The target is an immunity protein 45 domain-containing protein from Comamonadaceae, possibly a single domain of it: MSTKEPAIGGVKASWSPLSSWPSTLIYRGTVFRCLKAVWPYENVVDFMVVVDHESPCGFAFIVTTGYKAGHILVKLPVDARAPNAQALSTDWIIANWAYWIYPECPVECVRVIENYPSEVQIEDAALSAPRGLQMK

The starting design is a minibinder of 93 residues: QLVLPRAQLWRIFKLIVEFFKRRGLPAQDPDDMPDDPYLPPPPGGDGEEQGENFYRWFVNRISRQGINPENLTDEEIRERIERDFPRFLREVQ

Predicted structure:
């Protein structure tokens, strides 16, 4: 279990510091929690990596919390993409966090999780539902 | 089309807010930069919406022209803002 494999779907992942993120890759759906936000109405803000074909690297950050949720924070240059991967480079993101992404929060105050945890248990209930009523 | 670092987007936004304040126009909070900088502005708009629409229009314009604001002084950006605002009013508003 030291490999961080999920046991059964819905197992909670944990937030890790960006500066010590264990992978060289950051995939779409990854969430960046900024513990020092300067929004007028919020002290913490989350950004999610999404696919964006109009971004040179193929990815963008969107805001997922607060009154700006759903807006694009930033589109990233081709250099942000990891070579030969459908992912962003962790090293590039750390090195360019302040200039490109969110100087309002120091990189040391950023926490990362691969996905928002699911609160839904998908076991016997999913097997009983008609396929068309289950979105996944 | 050139994507811009968020530090440069913020710098441009603050200079636009400064321009609106100097003109006695309704200006946005310089610490509350709009997201979606590349979303085309809708037609129309007044008050603070006008400033937000001009910001997006201006960012899209320099992005499509391949102008990197890192290579410009604040004064050069102010001059572009002054020159371009009347054009924005004619074309979008």
């Amino acid at each position: 279990m030291s490999t961080k494999e999920p046991a059964i779907g819905g197992v909670k992942a944990s937030w890790s510091p960006l500066s010590s993120w264990p992978s060289t890759l950051i995939y779409r759906g990854t969430v960046f929690r900024c513990l020092k936000a300067v929004w007028p109405y919020e002290n913490v803000v989350d950004f999610m990596v999404v696919v964006d074909h109009e971004s040179p690297c193929g990815f963008a950050f969107i805001v997922t919390t607060g009154y700006k949720a759903g807006h694009i924070l930033v589109k990233l240059p081709v250099d942000a993409r990891a070579p030969n991967a459908q992912a962003l480079s962790t090293d590039w993101i750390i090195a360019n966090w302040a200039y490109w992404i969110y100087p309002e929060c120091p990189v040391e105050c950023v926490r990362v999780i691969e996905n928002y945890p699911s609160e839904v248990q998908i076991e016997d209930a999913a097997l009983s539902a008609p396929r068309g009523l289950q979105m996944k | 089309q050139l994507v811009l670092p968020r530090a440069q987007l913020w710098r441009i936004f603050k200079l636009i807010v400064e321009f609106f304040k100097r003109r006695g126009l309704p200006a946005q909070d310089p610490d509350d930069m709009p997201d979606d900088p590349y979303l085309p502005p809708p037609p129309g708009g007044d008050g603070e919406e006008q400033g937000e629409n001009f910001y997006r229009w201006f960012v899209n314009r320099i992005s499509r022209q391949g102008i990197n604001p890192e290579n410009l002084t604040d004064e050069e950006i102010r001059e572009r803002i002054e020159r371009d605002f009347p054009r924005f009013l004619r074309e979008v508003q």

The site on the target is mostly loops, including Pro40, Pro56, the stretch from Tyr67 to Pro77, and Tyr102 to Glu104, along with a short helical segment from Ala98 to Ile101. The binder meets it with its N-terminus, its first helix, a loop spanning Asp32 to Tyr38, and Glu70.

All structures and outcomes here are computed predictions, and none comes from a lab measurement. Each variant makes one or more swaps in the binder and is compared with the baseline, the best design so far.

## Position 35

What does Asp35Asn do to the starting design? The swap is expected to enhance affinity. This loop residue rests against the target's His71 both before and after its charge is removed, while the binder's Asp36 stops packing against the target's Ile72. These contacts do not explain the gain. Asn35 is carried forward in the new baseline.

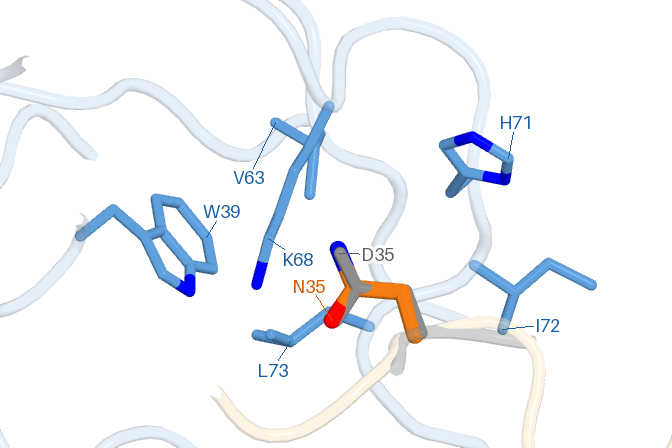
Asp35Asn near the target's Lys68, His71 and Ile72, with the old side chain in gray, the new one in orange and target residues in blue. The close-ups each come from a single predicted structure, whose polar contacts are dashed; the text follows the consensus of the predictions, so the two can differ.

## Position 38

How does Tyr38Arg fare? By the model, this variant is far less likely to bind. The loop tyrosine lies against the target's Lys75, whereas arginine finds no lasting partner. The binder's Leu39 and Pro42 gain contacts, but its Asp36 lets go of the target's His71 and its Arg6 leaves the target's Tyr102. An aromatic ring can cradle a lysine side chain, while another positive charge probably repels it.

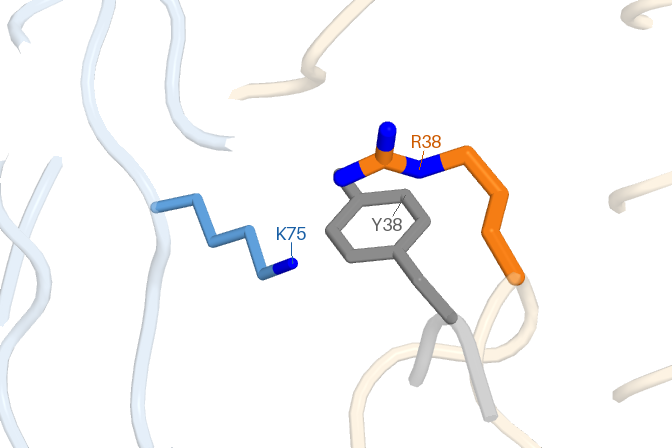
Tyr38Arg beside the target's Lys75.

## Positions 4, 32 and 36

What happens when Leu4Phe, Asp32Gly and Asp36Asn come together? They are expected to hurt badly. Position 4 only grazes the target either way. Asp32 gives up the target's Pro40, Tyr67 and Lys68, and Asp36 gives up its hydrogen bonds with the target's His71 and Ile72. The binder shifts, and its Trp10, Met33 and Asn35 lose contacts too. The missing loop carboxylates are plausible causes, though no swap is isolated.

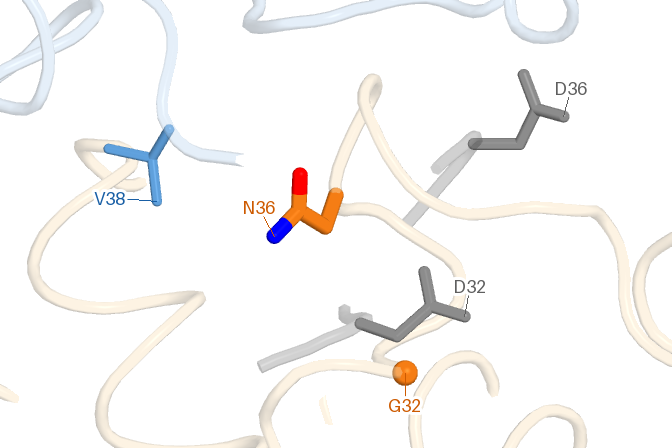
Asp36Asn and Asp32Gly near the target's Val38, with the old binder laid onto the new pose.

## Position 32

Does Asp32Glu change the prediction? It is expected to reduce affinity, so the baseline stays. Glutamate keeps the hydrogen bond to the target's Tyr67 and packs against Tyr67 and Lys68, but loses the salt bridge to Lys68 and the contact with Pro40. The binder's Arg6 also leaves the target's Tyr102. With the charge unchanged, the extra methylene seems to put the carboxylate in a poorer position.

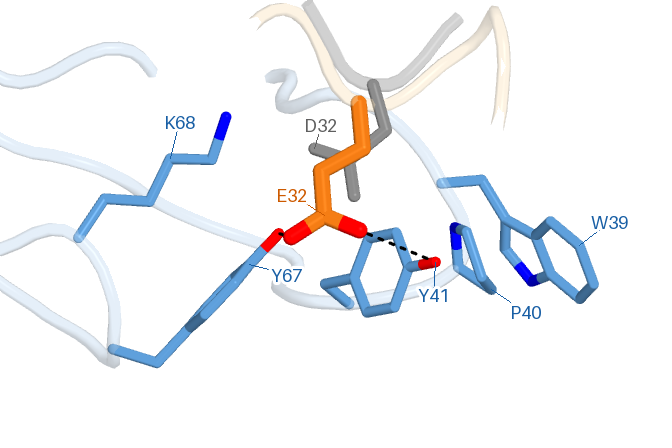
Asp32Glu among the target's Pro40, Tyr67 and Lys68.

## Positions 6, 32 and 36

What is the effect of Arg6Lys, Asp32Tyr and Asp36Gly? Together they are expected to reduce affinity sharply. In the first helix, Lys6 keeps the salt bridge to the target's Glu104 and picks up Pro103, but loses Val74, Tyr102 and arginine's hydrogen bond to the Ile101 backbone. Tyr32 trades all of aspartate's partners for the target's Tyr41, and Gly36 retains only a backbone hydrogen bond with the target's Ile72. Both regions suffer, so the blame cannot be divided.

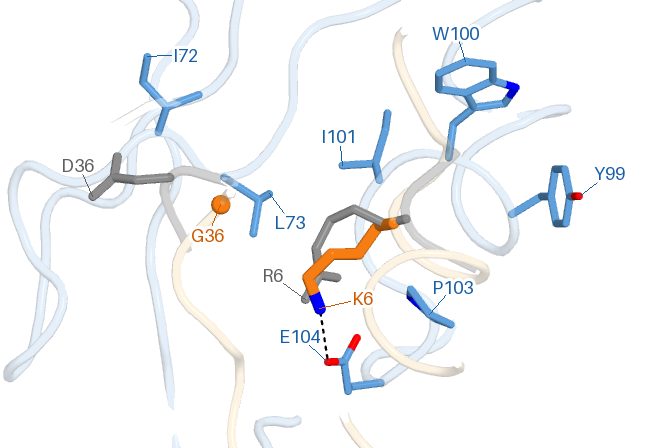
Arg6Lys and Asp36Gly with the target's Ile72, Leu73, Ile101 and Glu104.

## Positions 6, 32 and 36 again

And what of Arg6Phe, Asp32Met and Asp36Asn? The model makes binding much less likely. It cannot place this variant reliably, so there are no new contacts to read. The swaps remove the charges that pair with the target's Glu104 and Lys68, along with the carboxylate beside its His71, which may leave too little to orient the binder.

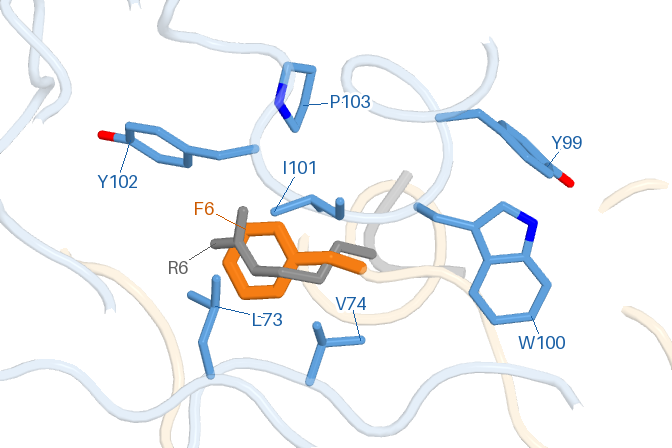
Arg6Phe near the target's Leu73, Val74, Trp100 and Tyr102.

## Positions 4, 33 and 70

How do Leu4Ile, Met33Pro and Glu70Asp compare with the baseline? They are expected to hurt. Ile4 still brushes the target's Trp100, though no longer Val74. Pro33 preserves the backbone hydrogen bond to the target's Lys68, and Asp70 the hydrogen bond to its Tyr99. Proline could strain the loop, but the nearly unchanged contacts offer no explanation.

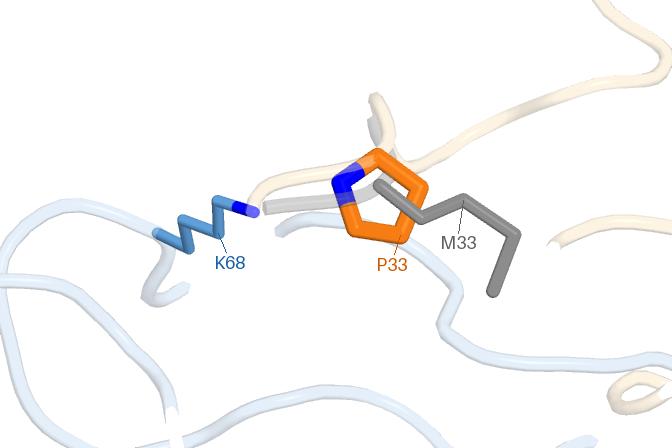
Met33Pro beside the target's Lys68.

## Positions 8, 28 and 51

What follows from Gln8Glu, Gln28Leu and Gly51Ala? The combination is expected to help. In the baseline, Gln8 only packs against the target's Tyr99, whereas Glu8 also hydrogen-bonds to it. The binder's Trp10 gains a hydrogen bond to the target's Glu104. Positions 28, in a loop, and 51, in the second helix, have no stable target contact before or after. A carboxylate is a good acceptor for a tyrosine hydroxyl, and alanine generally steadies a helix, but no single swap can claim the credit. All three enter the baseline.

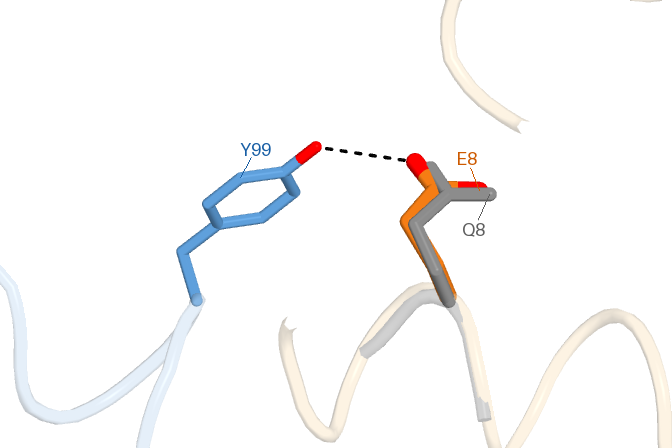
Gln8Glu beside the target's Tyr99.

## Position 10

What does Trp10Ile do? Predicted affinity is about the same, and the baseline keeps tryptophan. This helix position gives up its packing and hydrogen bond with the target's Glu104 and leans on Pro103 instead, while the binder's Arg6 stops packing against the target's Trp100. Either the indole's hydrogen bond matters little or the new nonpolar contact makes up for it.

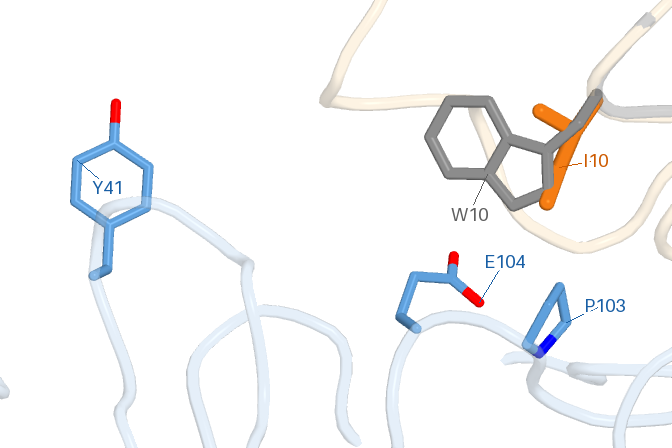
Trp10Ile near the target's Tyr41, Pro103 and Glu104.

## Positions 13, 31 and 50

Where do Phe13Trp, Asp31Asn and Gln50Leu leave the design? It is less likely to bind, by the model. Helix positions 13 and 50 have no lasting hold on the target in either form. Loop position 31 loses a faint contact with the target's Pro40, and neighboring Asp32 loses its hydrogen bond to the target's Tyr67. That suggests an indirect disturbance of the loop, without showing which swap causes it.

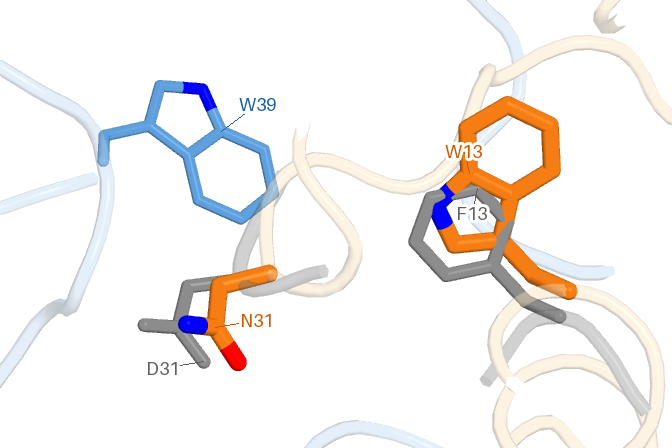
Asp31Asn and Phe13Trp near the target's Trp39.

## Position 31

What about Asp31Asn alone? It is expected to make little difference and is not kept. The faint contact with the target's Pro40 disappears again, but Asp32 keeps its bonds. The charge at 31 appears dispensable, and this swap by itself does not account for the previous result.

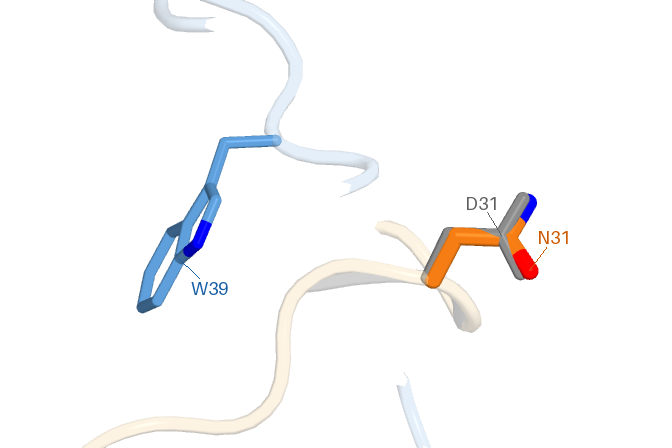
Asp31Asn near the target's Trp39.

## Positions 4, 6 and 7

How does the binder respond to Leu4Phe, Arg6Lys and Ala7Lys? A large drop in affinity is expected. Phe4 stays at the fringe, and Lys7 keeps alanine's contacts with the target's Tyr99 while adding Pro103. Lys6 reaches the target's Pro103 and hydrogen-bonds to the Leu73 backbone, but loses Val74, Tyr102, the Ile101 hydrogen bond and, this time, the Glu104 salt bridge. Lysine's single amino group probably cannot bridge as many partners as arginine's broad guanidinium, although the other swaps may contribute.

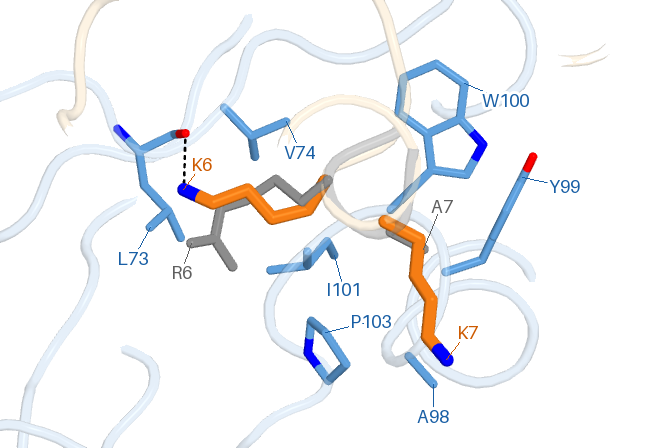
Arg6Lys and Ala7Lys with the target's Leu73, Tyr99, Trp100 and Pro103.

## Position 50

Does Gln50Leu matter on its own? The model finds binding about equally likely, and the baseline stands. Neither side chain engages the target, though the binder's Asp36 regains its packing against the target's Ile72. Since Asp31Asn is also neutral alone, the earlier loss with Phe13Trp points to that tryptophan or to the combination.

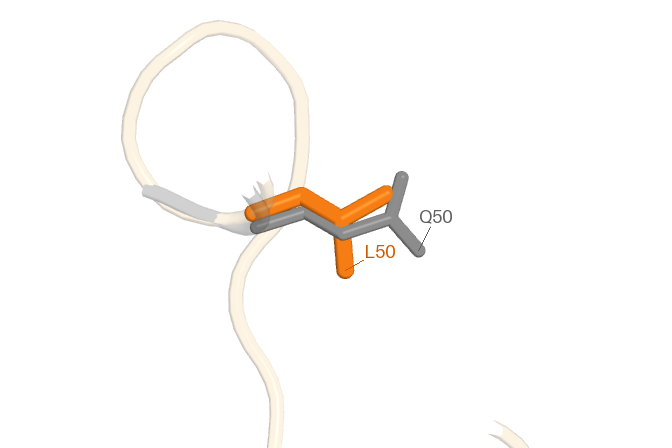
Gln50Leu, with no target residue close enough to be drawn.

## Position 29

What is the outcome of Asp29Thr? This swap is expected to hurt severely. Neither loop residue holds a stable contact with the target, so the contacts give no reason. Aspartate may help shape the loop leading to Asp32, or supply a useful negative charge, but both ideas are conjecture.

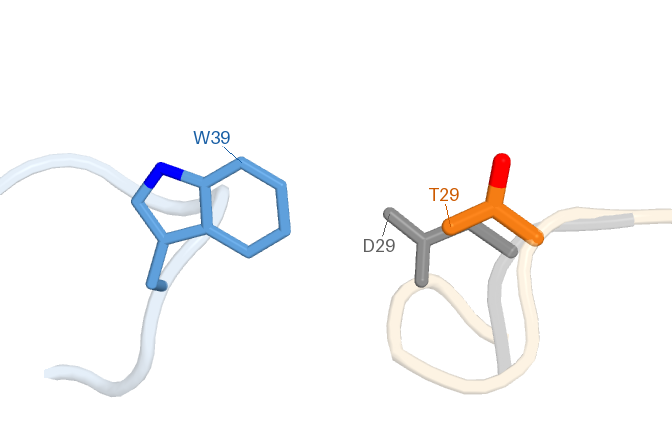
Asp29Thr near the target's Trp39.

## Positions 4, 31 and 33

What do Leu4Trp, Asp31Val and Met33Trp bring? They are expected to reduce affinity greatly. Trp4 just skims the target's Trp100, Val31 packs against its Val38 and Pro40, and Trp33 keeps the backbone hydrogen bond to its Lys68. However, the binder's Asp32 loses its salt bridge, and Arg6 and Trp10 lose packing against the target's Tyr102 and Glu104, respectively. The added nonpolar contact apparently cannot offset these losses.

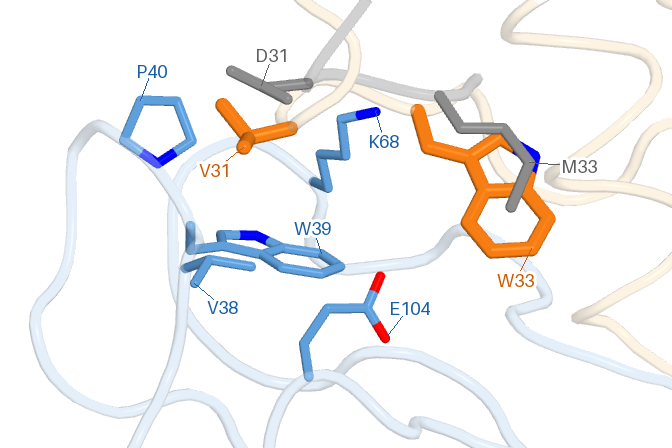
Asp31Val and Met33Trp near the target's Val38, Pro40 and Lys68.

## Positions 6, 8 and 38

How do Arg6Tyr, Glu8Ala and Tyr38Trp turn out? By the model, binding becomes far less likely. Tyr6 retains some packing but loses the salt bridge to the target's Glu104 and the hydrogen bonds with Tyr99 and Ile101. Ala8 leaves the target's Tyr99, the binder's Ala7 loses its backbone bond to the same residue, and Trp10 loses the target's Glu104. Trp38 still lies against the target's Lys75, which suggests that the trouble is in the first helix.

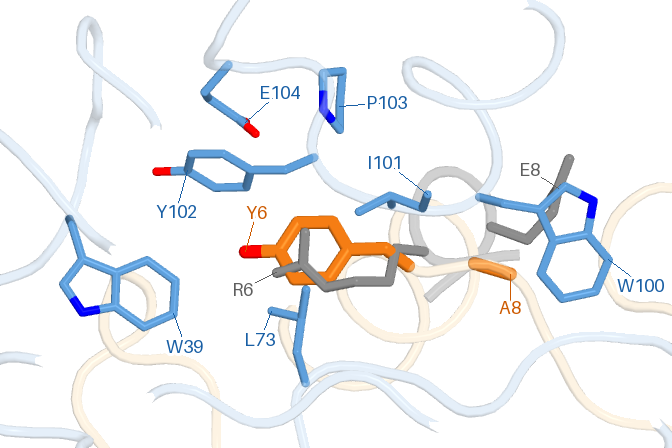
Arg6Tyr and Glu8Ala near the target's Leu73, Ile101, Tyr102 and Glu104.

## Position 7

What does Ala7Leu change? It is expected to neither help nor hurt, so alanine stays. Leucine keeps the packing and backbone hydrogen bond with the target's Tyr99 and reaches Pro103, as does the binder's Trp10. Meanwhile Trp10 loses its hydrogen bond to the target's Glu104, and Asp32 leaves the target's Pro40. There seems to be room for a larger side chain, with no net benefit.

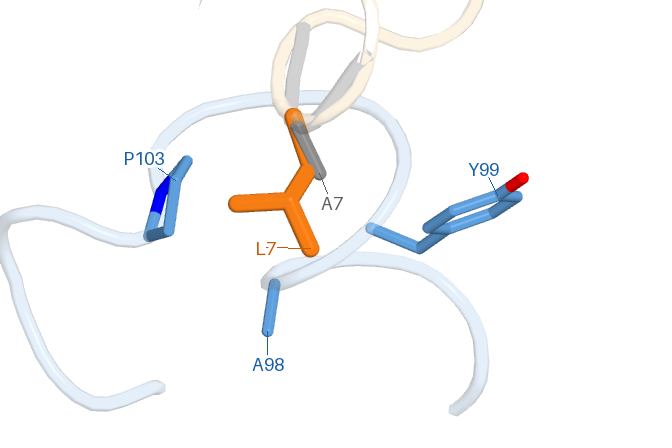
Ala7Leu beside the target's Ala98, Tyr99 and Pro103.

## Position 6

What happens with Arg6Leu alone? It is expected to reduce affinity drastically, and the model no longer settles on a reliable placement. Arginine packs among the target's Leu73, Val74, Trp100, Ile101 and Tyr102, hydrogen-bonds to the Ile101 backbone and pairs with Glu104. Leucine is shorter and offers neither charge nor side-chain hydrogen bonds. This isolated swap marks Arg6 as a likely anchor.

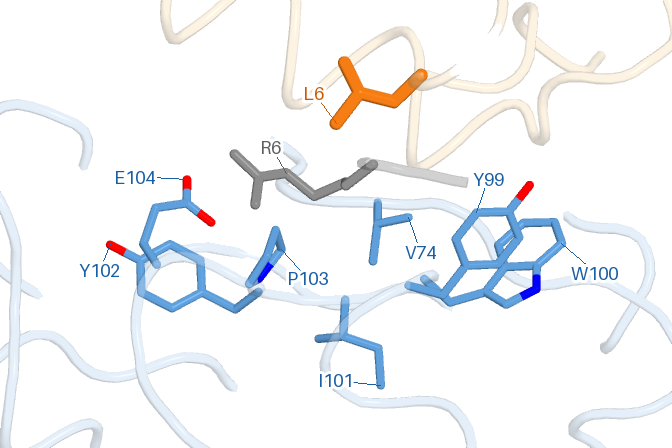
Arg6Leu near the target's Val74, Trp100, Tyr102 and Glu104, with the variant laid onto the earlier design's pose.

## What the predictions favor

The best design overall carries Asp35Asn together with Gln8Glu, Gln28Leu and Gly51Ala. It has a confidently modelled interface and is expected to bind better than the starting design.

Its sequence is: QLVLPRAELWRIFKLIVEFFKRRGLPALDPDDMPNDPYLPPPPGGDGEEQAENFYRWFVNRISRQGINPENLTDEEIRERIERDFPRFLREVQ

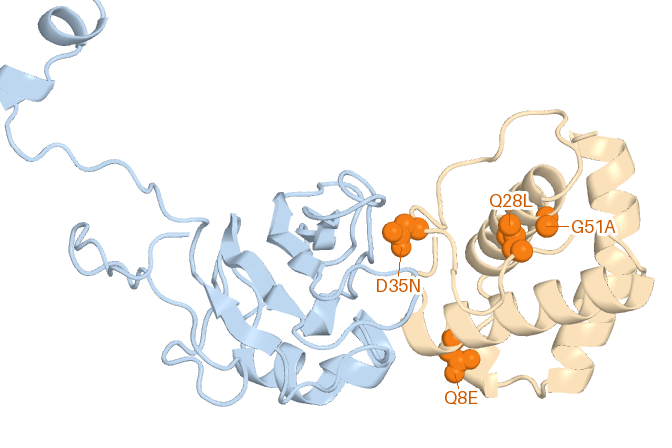
The final complex, with the target in pale blue, the binder in pale orange and the side chains that differ from the start as orange spheres.

The predictions favor a binder that holds this target in two regions. In the first, binder position 6 wants arginine, which combines nonpolar packing, a hydrogen bond to the target's Ile101 backbone and a salt bridge to its Glu104. Every variant replacing it fares far worse, including those with lysine. Around it, the binder's Val3 and Pro5 cover the target's Trp100, while the position 7 backbone, Glu8 and Glu70 hydrogen-bond to the target's Tyr99. Leucine at 7 and isoleucine at 10 are each tolerated.

In the second region, the binder's loop is best served by a short acidic Asp32 facing the target's Tyr67 and Lys68, a neutral Asn35 against its His71, and Tyr38 against its Lys75. Asp36, which bonds to the target's His71 and Ile72, also looks worth keeping, though it is only ever swapped alongside other residues.

The predictions argue against a longer acid at 32, arginine at 38, and nonpolar bulk added at the expense of salt bridges. They also favor keeping Asp29, since replacing even this residue, which has no lasting target contact, can cost much of the predicted affinity.